# Mutating a nanobody against a MoaD/ThiS family protein

The target was a MoaD/ThiS family protein from a Nitrososphaeria archaeon.

Target sequence: MQVLIGLLSRQDFLYGVAIIRGGLGGAYPLITVKTRYYAYLREVTGLREEEIALEEGSTVADLVEKLVKRYGEPLRRYILTEDMELRPNIAVAVNGVKVSEEPLRKTLREGDTVVILPPISGGT

Starting nanobody, numbered sequentially rather than by an antibody scheme: QVQLVESGGGLVRTGGSLRLSCAASGSLSDFSYFKWYRQAPGLQREWIATILDKDTILYASSVEGRFTGSRENEETVYLYLNNLEPEDTAVYYCEVGSLSAPEGYWGQGTQVTVSS

Computed backbone of the complex, before any changes:
């Protein structure tokens, strides 16, 4: 399933072709979210922001897992503990609103903007 | 839908070594890591290691340098226990999970007993 999506996203899937489920045997509908980067995360990614494709129904957790796969240990260690929990001083905002409870479980929708906020203090 | 079987525990002398195995079966496509935990009698379960992939293995400070994790494939991980001490006596558990499914699946554990 993921392999089919990967193959299709190279050449044919800027468009609706990747979403034609009946024709190609199993592609899931995708949503696009925007992740904005600040501070150290901007250094790690080299970007101010990035569009990320996710399966419909994905959560912030699914987004973070994709980012960890893409950017590796530098991103993982900044956001997550060694036992893979969100660090207590990391906050997540979706469309400008901080997610107070269980930020990793927040469901994302097409066009959402996600911000992962690093520690607030400037490193005293 | 997922079953985990830990094995490789046993009785070993101080300074000895063991290899623990964790074999997972079922639908694993939604999971992204394996973890090792241990629980000694009367204590809370202690996280020991996270195995993200063949190259990325993270350890608790209590076992770093003595224990080595490895991932053979998507379904099988190992934990090599070296220079064992009596304080390492515990039931060792394997968990498979992801950020999306943090409760994950657990095995029944394998007993490690380190004698003086």
């Amino acid at each position: 399933m993921q392999v089919l999506i990967g193959l299709l996203s190279r050449q044919d899937f800027l468009y609706g072709v990747a979403i034609i489920r009946g024709g190609l045997g199993g592609a899931y509908p995708l949503i696009t979210v925007k992740t904005r980067y600040y501070a150290y995360l901007r250094e790690v990614t080299g970007l101010r922001e990035e569009e990320i494709a996710l399966e419909e129904g994905s959560t912030v957790a699914d987004l973070v897992e994709k980012l960890v796969k893409r950017y590796g240990e530098p991103l993982r260690r900044y956001i997550l503990t060694e036992d893979m929990e969100l660090r207590p001083n990391i906050a997540v905002a979706v469309n400008g609103v901080k997610v107070s409870e269980e930020p990793l479980r927040k469901t994302l929708r097409e066009g959402d903007t996600v911000v992962i906020l690093p520690p607030i203090s400037g490193g005293t | 839908q997922v079953q985990l079987v830990e094995s490789g525990g046993g009785l070993v002398r101080t300074g000895g070594s063991l290899r623990l195995s964790c074999a997972a079966s079922g639908s694993l496509s939604d999971f992204s890591y394996f973890k090792w935990y241990r629980q000694a009698p009367g204590l809370q379960r202690e996280w020991i290691a996270t195995i993200l992939d063949k190259d990325t293995i993270l350890y608790a400070s209590s076992v770093e340098g003595r224990f080595t994790g490895s991932r053979e494939n998507e379904e099988t991980v190992y934990l090599y226990l070296n220079n064992l001490e009596p304080e390492d006596t515990a039931v060792y558990y394997c968990e498979v999970g992801s950020l999306s499914a943090p409760e994950g699946y657990w095995g029944q554990g394998t007993q490690v007993t380190v004698s003086s």

Every structure and binding outcome here was predicted by modelling the interface, not measured.

## Trial 1: L58V + A101S

Binder L58, in CDR2, rested against target R76 and E82, while A101, in CDR3, had no steady partner. Predicted affinity was lower than for the starting design, which remained the baseline. The variant could not be placed reliably; valine may have been too short, but neither mutation was tested alone.

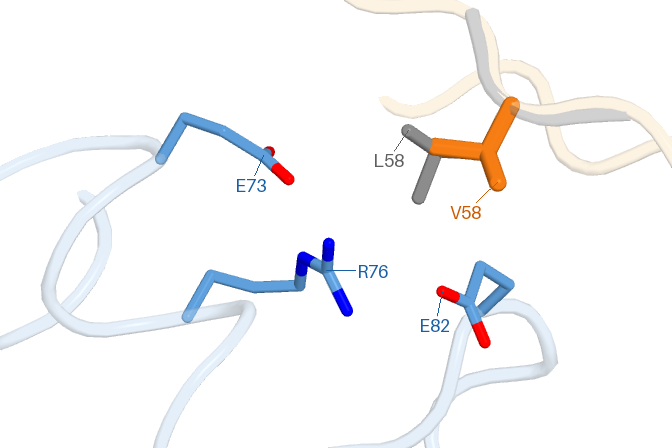
L58V on the baseline pose, with the old side chain gray, the new one orange and target E73, R76 and E82 blue. Throughout, dashed lines are the polar contacts of just the one model drawn; the description keeps to bonds found in a majority of the models.

## Trial 2: L58T + L99G

Binder L58 touched target R76 and E82. In CDR3, L99 nestled among target V64, E65, L80 and M84, its backbone hydrogen-bonded to E65. The pair lowered predicted affinity and left the pose uncertain, plausibly in part because glycine could not fill that largely hydrophobic pocket.

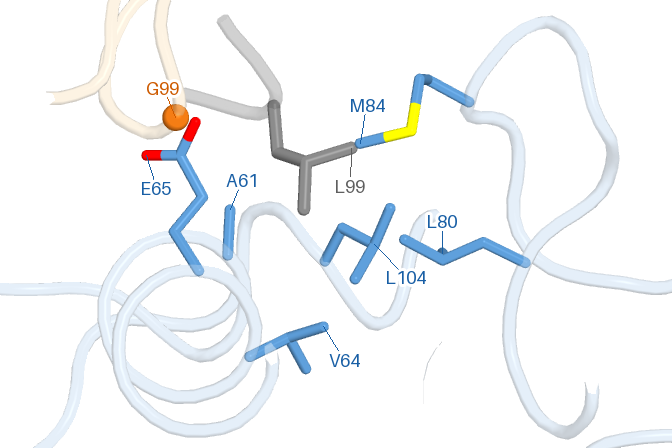
L99G on the baseline pose, among target V64, E65, L80 and M84.

## Trial 3: K54G

Binder K54, in CDR2, made no lasting target contact. Predicted affinity was essentially unchanged, and the baseline was kept. Glycine found no partner either, suggesting that this side chain contributed little.

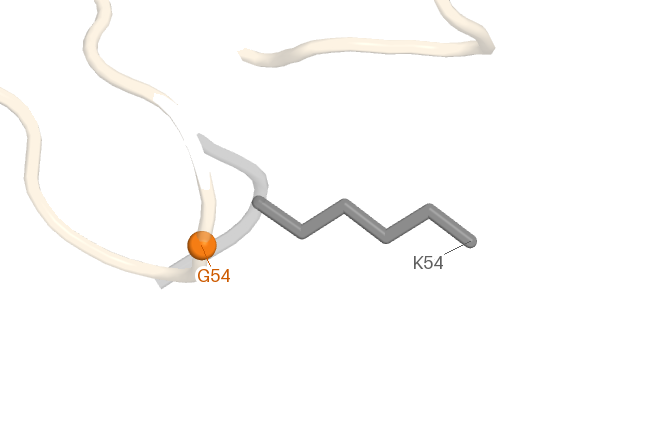
K54G, with the old binder overlaid on the new pose and no target residue near enough to draw.

## Trial 4: S100V

Binder S100, in CDR3, hydrogen-bonded to target D62. With valine, predicted affinity fell. No dependable pose emerged, but the serine hydroxyl probably mattered while it had that carboxylate as a partner.

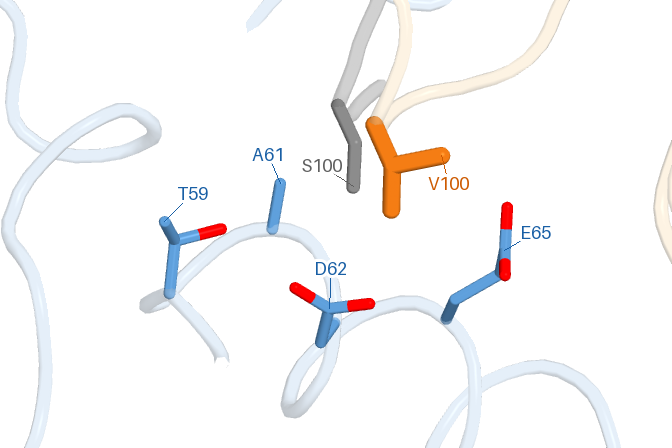
S100V beside target A61, D62 and E65.

## Trial 5: K35G + L99G

Binder K35, in CDR1, lay against target D83 and hydrogen-bonded to its backbone, while binder L99 filled the pocket. The double glycine variant had lower predicted affinity and no clear placement. Losing either side chain could have been responsible.

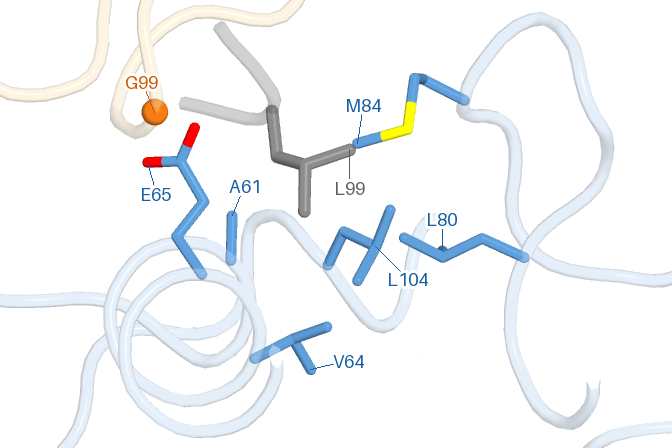
L99G overlaid on the baseline pose near target V64, L80 and M84.

## Trial 6: S32E + L58N

Binder S32, in CDR1, hydrogen-bonded to target E65, and binder L58 leaned on target R76 and E82. Predicted affinity dropped sharply. The pose was unresolved, though the new glutamate may have repelled E65, and asparagine may have packed less well than leucine.

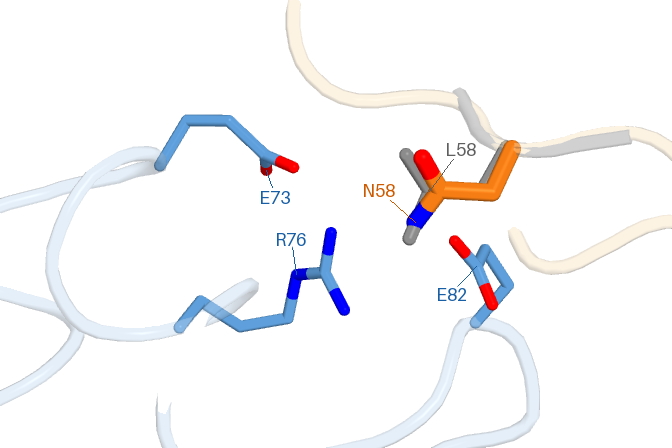
L58N on the baseline pose beside target E73, R76 and E82.

## Trial 7: L99V

This trial changed only binder L99, the residue lodged among target V64, E65, L80 and M84. Predicted affinity was much lower, and the new contacts could not be established. Hydrophobicity alone seemed insufficient: valine is shorter and branches closer to the backbone, so it probably reached the pocket poorly.

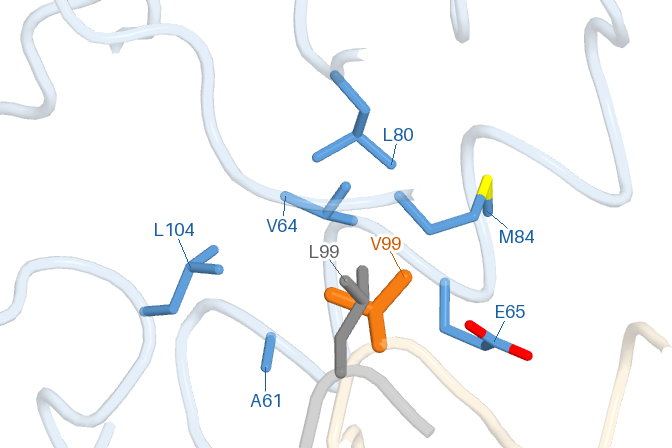
L99V with target V64, E65, L80 and M84.

## Trial 8: L99G + S100F

Binder L99 occupied the pocket, and its neighbour S100 bonded to target D62. Replacing both gave lower predicted affinity, without a trustworthy pose. An aromatic ring next door apparently could not compensate for the missing leucine and hydroxyl.

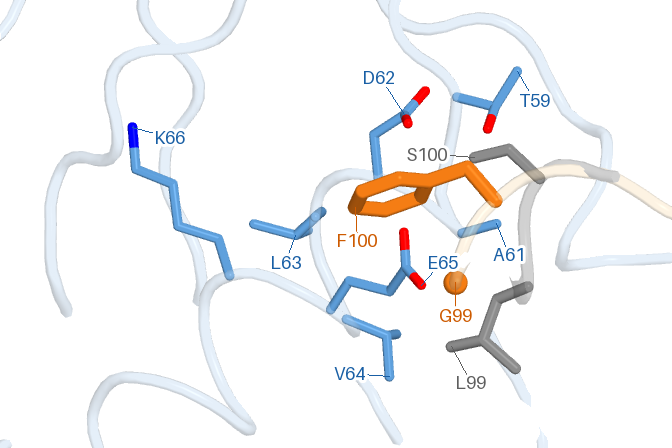
L99G + S100F on the baseline pose near target A61, D62, V64 and E65.

## Trial 9: Y33E + S100V

Binder Y33, in CDR1, lay against target M84, and binder S100 bonded to target D62. Predicted affinity declined, and the placement was uncertain. Glutamate would be a poor partner for a nonpolar methionine, but S100V had been unfavourable alone, so the share due to Y33E was unclear.

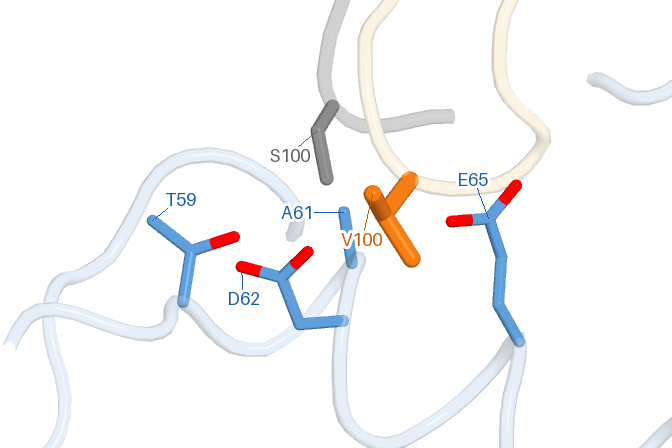
S100V on the baseline pose beside target A61, D62 and E65.

## Trial 10: L52K

Binder L52, in CDR2, also touched target M84. Lysine made predicted affinity far lower and yielded no reliable pose. Although the site was rich in acidic residues, this spot probably needed a nonpolar side chain against the methionine.

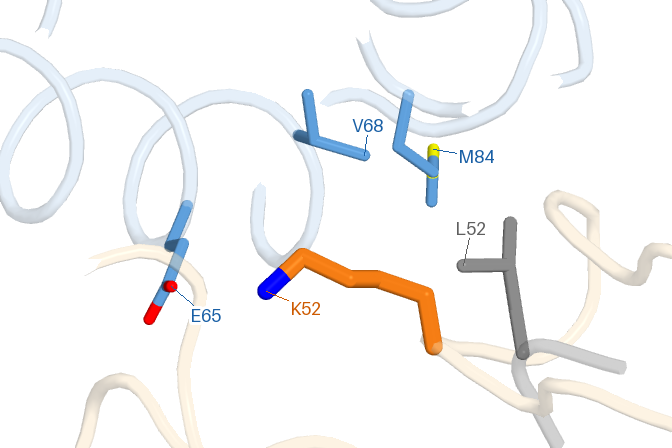
L52K near target E65, V68 and M84.

## Trial 11: S32R + S100T

Binder S32 and S100 hydrogen-bonded to target E65 and D62, respectively. Predicted affinity came out lower. Arginine can pair with glutamate and threonine retains a hydroxyl, so added bulk may have been the problem, but there was no firm pose to check.

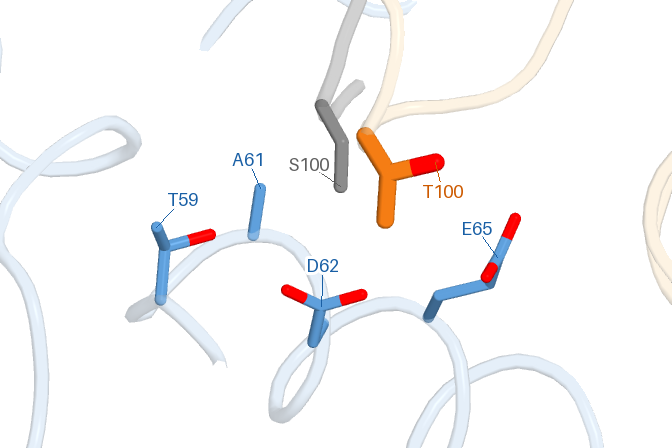
S100T beside target A61, D62 and E65.

## Trial 12: T56R + L99P

Binder T56, in CDR2, grazed target E73, while binder L99 supplied pocket packing and a backbone bond to target E65. A steep fall in predicted affinity followed, with no settled pose. Proline lacks an amide hydrogen and constrains the loop, making it a likely cause, although T56R could have contributed.

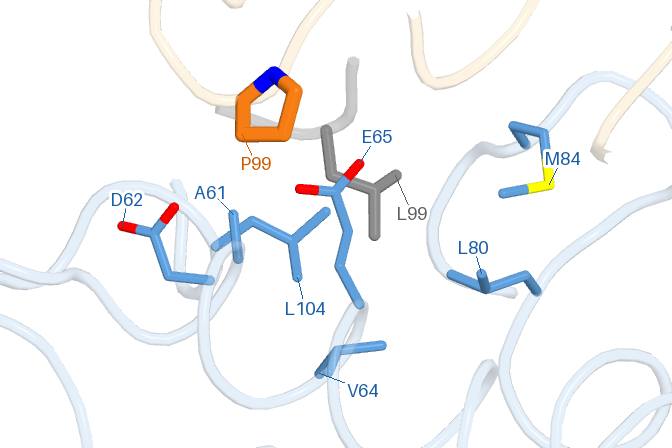
L99P on the baseline pose among target V64, E65, L80 and M84.

## Trial 13: L58H + P102R

Binder L58 contacted target R76 and E82, whereas P102, in CDR3, had no consistent partner. Predicted affinity was much higher, and this variant became the baseline.

H58 preserved the packing and added hydrogen bonds to target E73 and R76, while binder T56 settled against E73. Binder R102 lay against target R105 despite their like charges. Histidine's flat ring and polar nitrogens plausibly suited this charged patch, but the gain could not be assigned to either mutation alone.

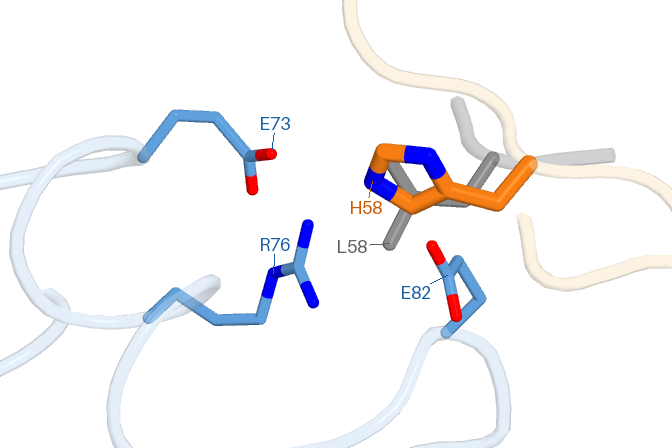
L58H with target E73, R76 and E82.

## Trial 14: F31G + A101M

Binder F31, in CDR1, had no stable contact, and A101 now brushed target R105. The pair raised predicted affinity and was carried into the baseline.

The new residues made only glancing contacts, G31 with target E65 and M101 with target R105. However, the pose shifted: binder D30 gained a salt bridge to target K69, and binder S32 lost its bond to E65. The benefit may therefore have come indirectly, through repositioning.

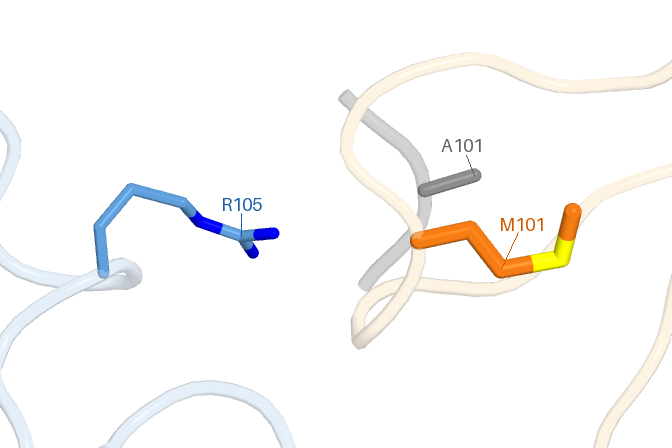
A101M beside target R105.

## Trial 15: L99F

Binder L99 still sat among target V64, E65, L80 and M84, with backbone bonds to E65 and now R105. With phenylalanine, predicted affinity was far below the baseline's.

The ring kept those neighbours and also reached target A61 and L104, and binder S100 gained a bond to E65. Yet the backbone bond from position 99 to R105 disappeared, and binder R102 came near that arginine's like charge. The larger ring probably displaced the loop, so touching more residues did not mean a better fit.

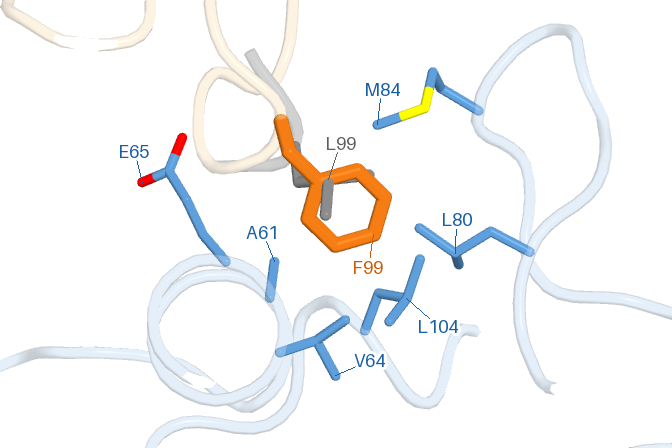
L99F among target A61, V64, E65, L80, M84 and L104.

## Trial 16: S100V

In this baseline, binder S100 bonded through its backbone to target E65 and R105 and no longer to D62. Predicted affinity rose with valine, which joined the baseline.

V100 packed against target A61 and D62 and retained the backbone bond to R105. The same mutation had been unfavourable in trial 4. Presumably the hydroxyl became dispensable once it had lost its partner, leaving packing the better use of the position.

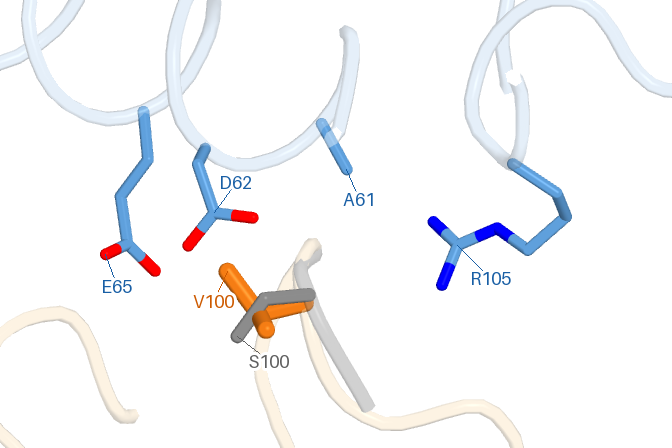
S100V with target A61, D62, E65 and R105.

## Trial 17: L99V + V100P

Binder L99 filled the pocket and V100 rested on target A61 and D62, both with backbone bonds to target R105. These mutations lowered predicted affinity greatly and left no credible pose. The result echoed L99V alone, and proline may have further distorted the loop.

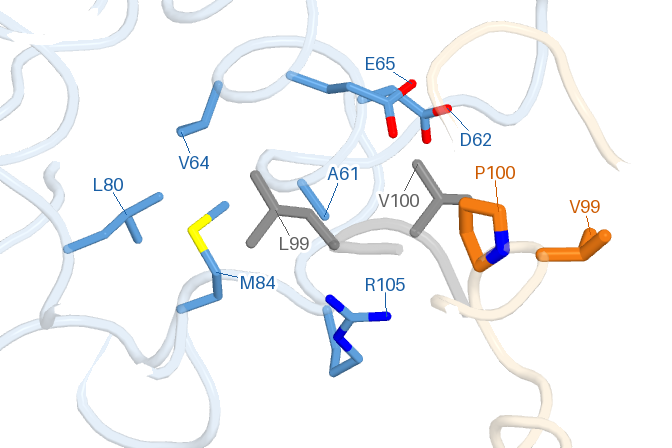
L99V + V100P on the baseline pose near target A61, D62, L80, M84 and R105.

## Trial 18: S98G + M101L

In the binder's CDR3, S98 and M101 only skimmed target E65 and R105, respectively. Predicted affinity was much lower, and the variant could not be positioned with confidence. Such faint contacts did not explain the loss; a change in loop shape or flexibility was one possibility.

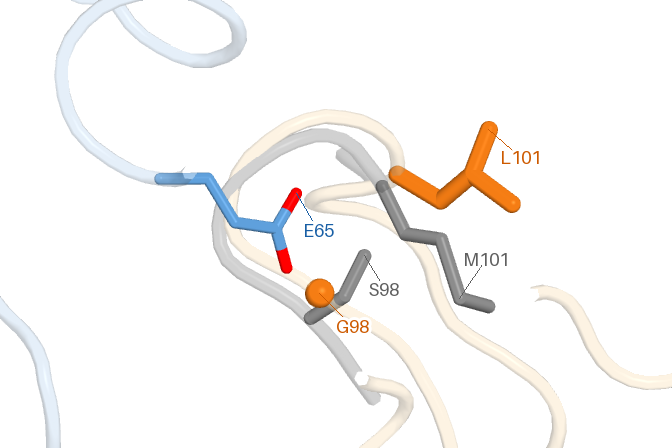
S98G + M101L near target E65.

## Trial 19: D30S + K35P

Binder D30 by now only grazed target K69, while binder K35 still lay against target D83 and bonded to its backbone. Predicted affinity fell far below the baseline's, with no dependable pose. Proline may have removed those D83 contacts and disturbed the nanobody's local fold, though its effect was not separated from that of D30S.

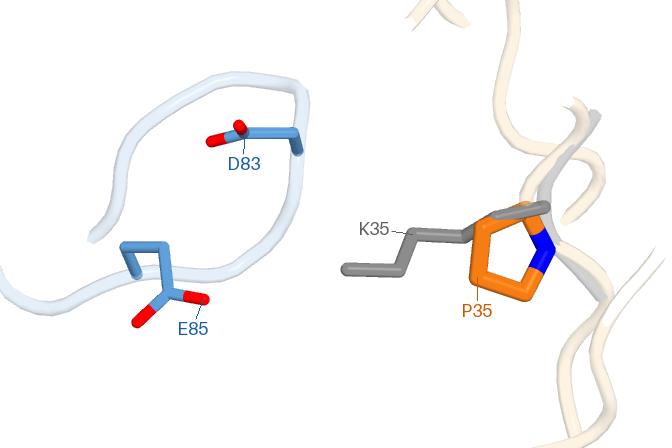
K35P on the baseline pose beside target D83 and E85.

## F31G + L58H + S100V + A101M + P102R

The best design was the baseline set in trial 16. It had a confidently modelled interface and much higher predicted affinity than the starting nanobody.

Final sequence: QVQLVESGGGLVRTGGSLRLSCAASGSLSDGSYFKWYRQAPGLQREWIATILDKDTIHYASSVEGRFTGSRENEETVYLYLNNLEPEDTAVYYCEVGSLVMREGYWGQGTQVTVSS

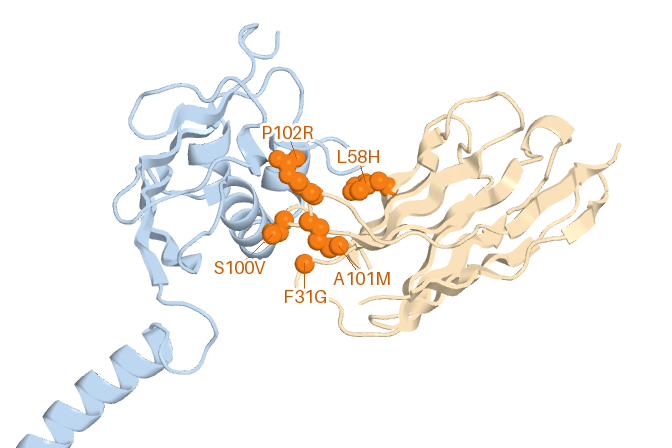
The final complex, with the target pale blue, the binder pale orange and the mutated side chains as orange spheres.

## What the target wanted from a binder

The predictions favoured leucine at binder position 99, in the pocket formed by target V64, E65, L80 and M84, with binder Y33 and L52 also covering M84. Binder K35, T50 and framework W47 held the target's E82–D83 loop through packing and bonds to its backbone, although T50 and W47 were never varied.

Around this core, the favoured design placed a hydrogen-bonding ring, H58, against target E73, R76 and E82, with binder T56 also touching E73. Binder R102, introduced together with H58, ultimately lay against target R105 and formed a salt bridge with target E102. Position 100 depended on context: serine was preferred while it bonded to target D62, and valine once that bond was gone.

The predictions disfavoured smaller or bulkier replacements for binder L99 and a lysine beside target M84. On the weaker evidence of paired mutations, they also argued against glutamate at positions 32 and 33, proline at contact positions, and changing S98 and M101 together, however light their contacts appeared.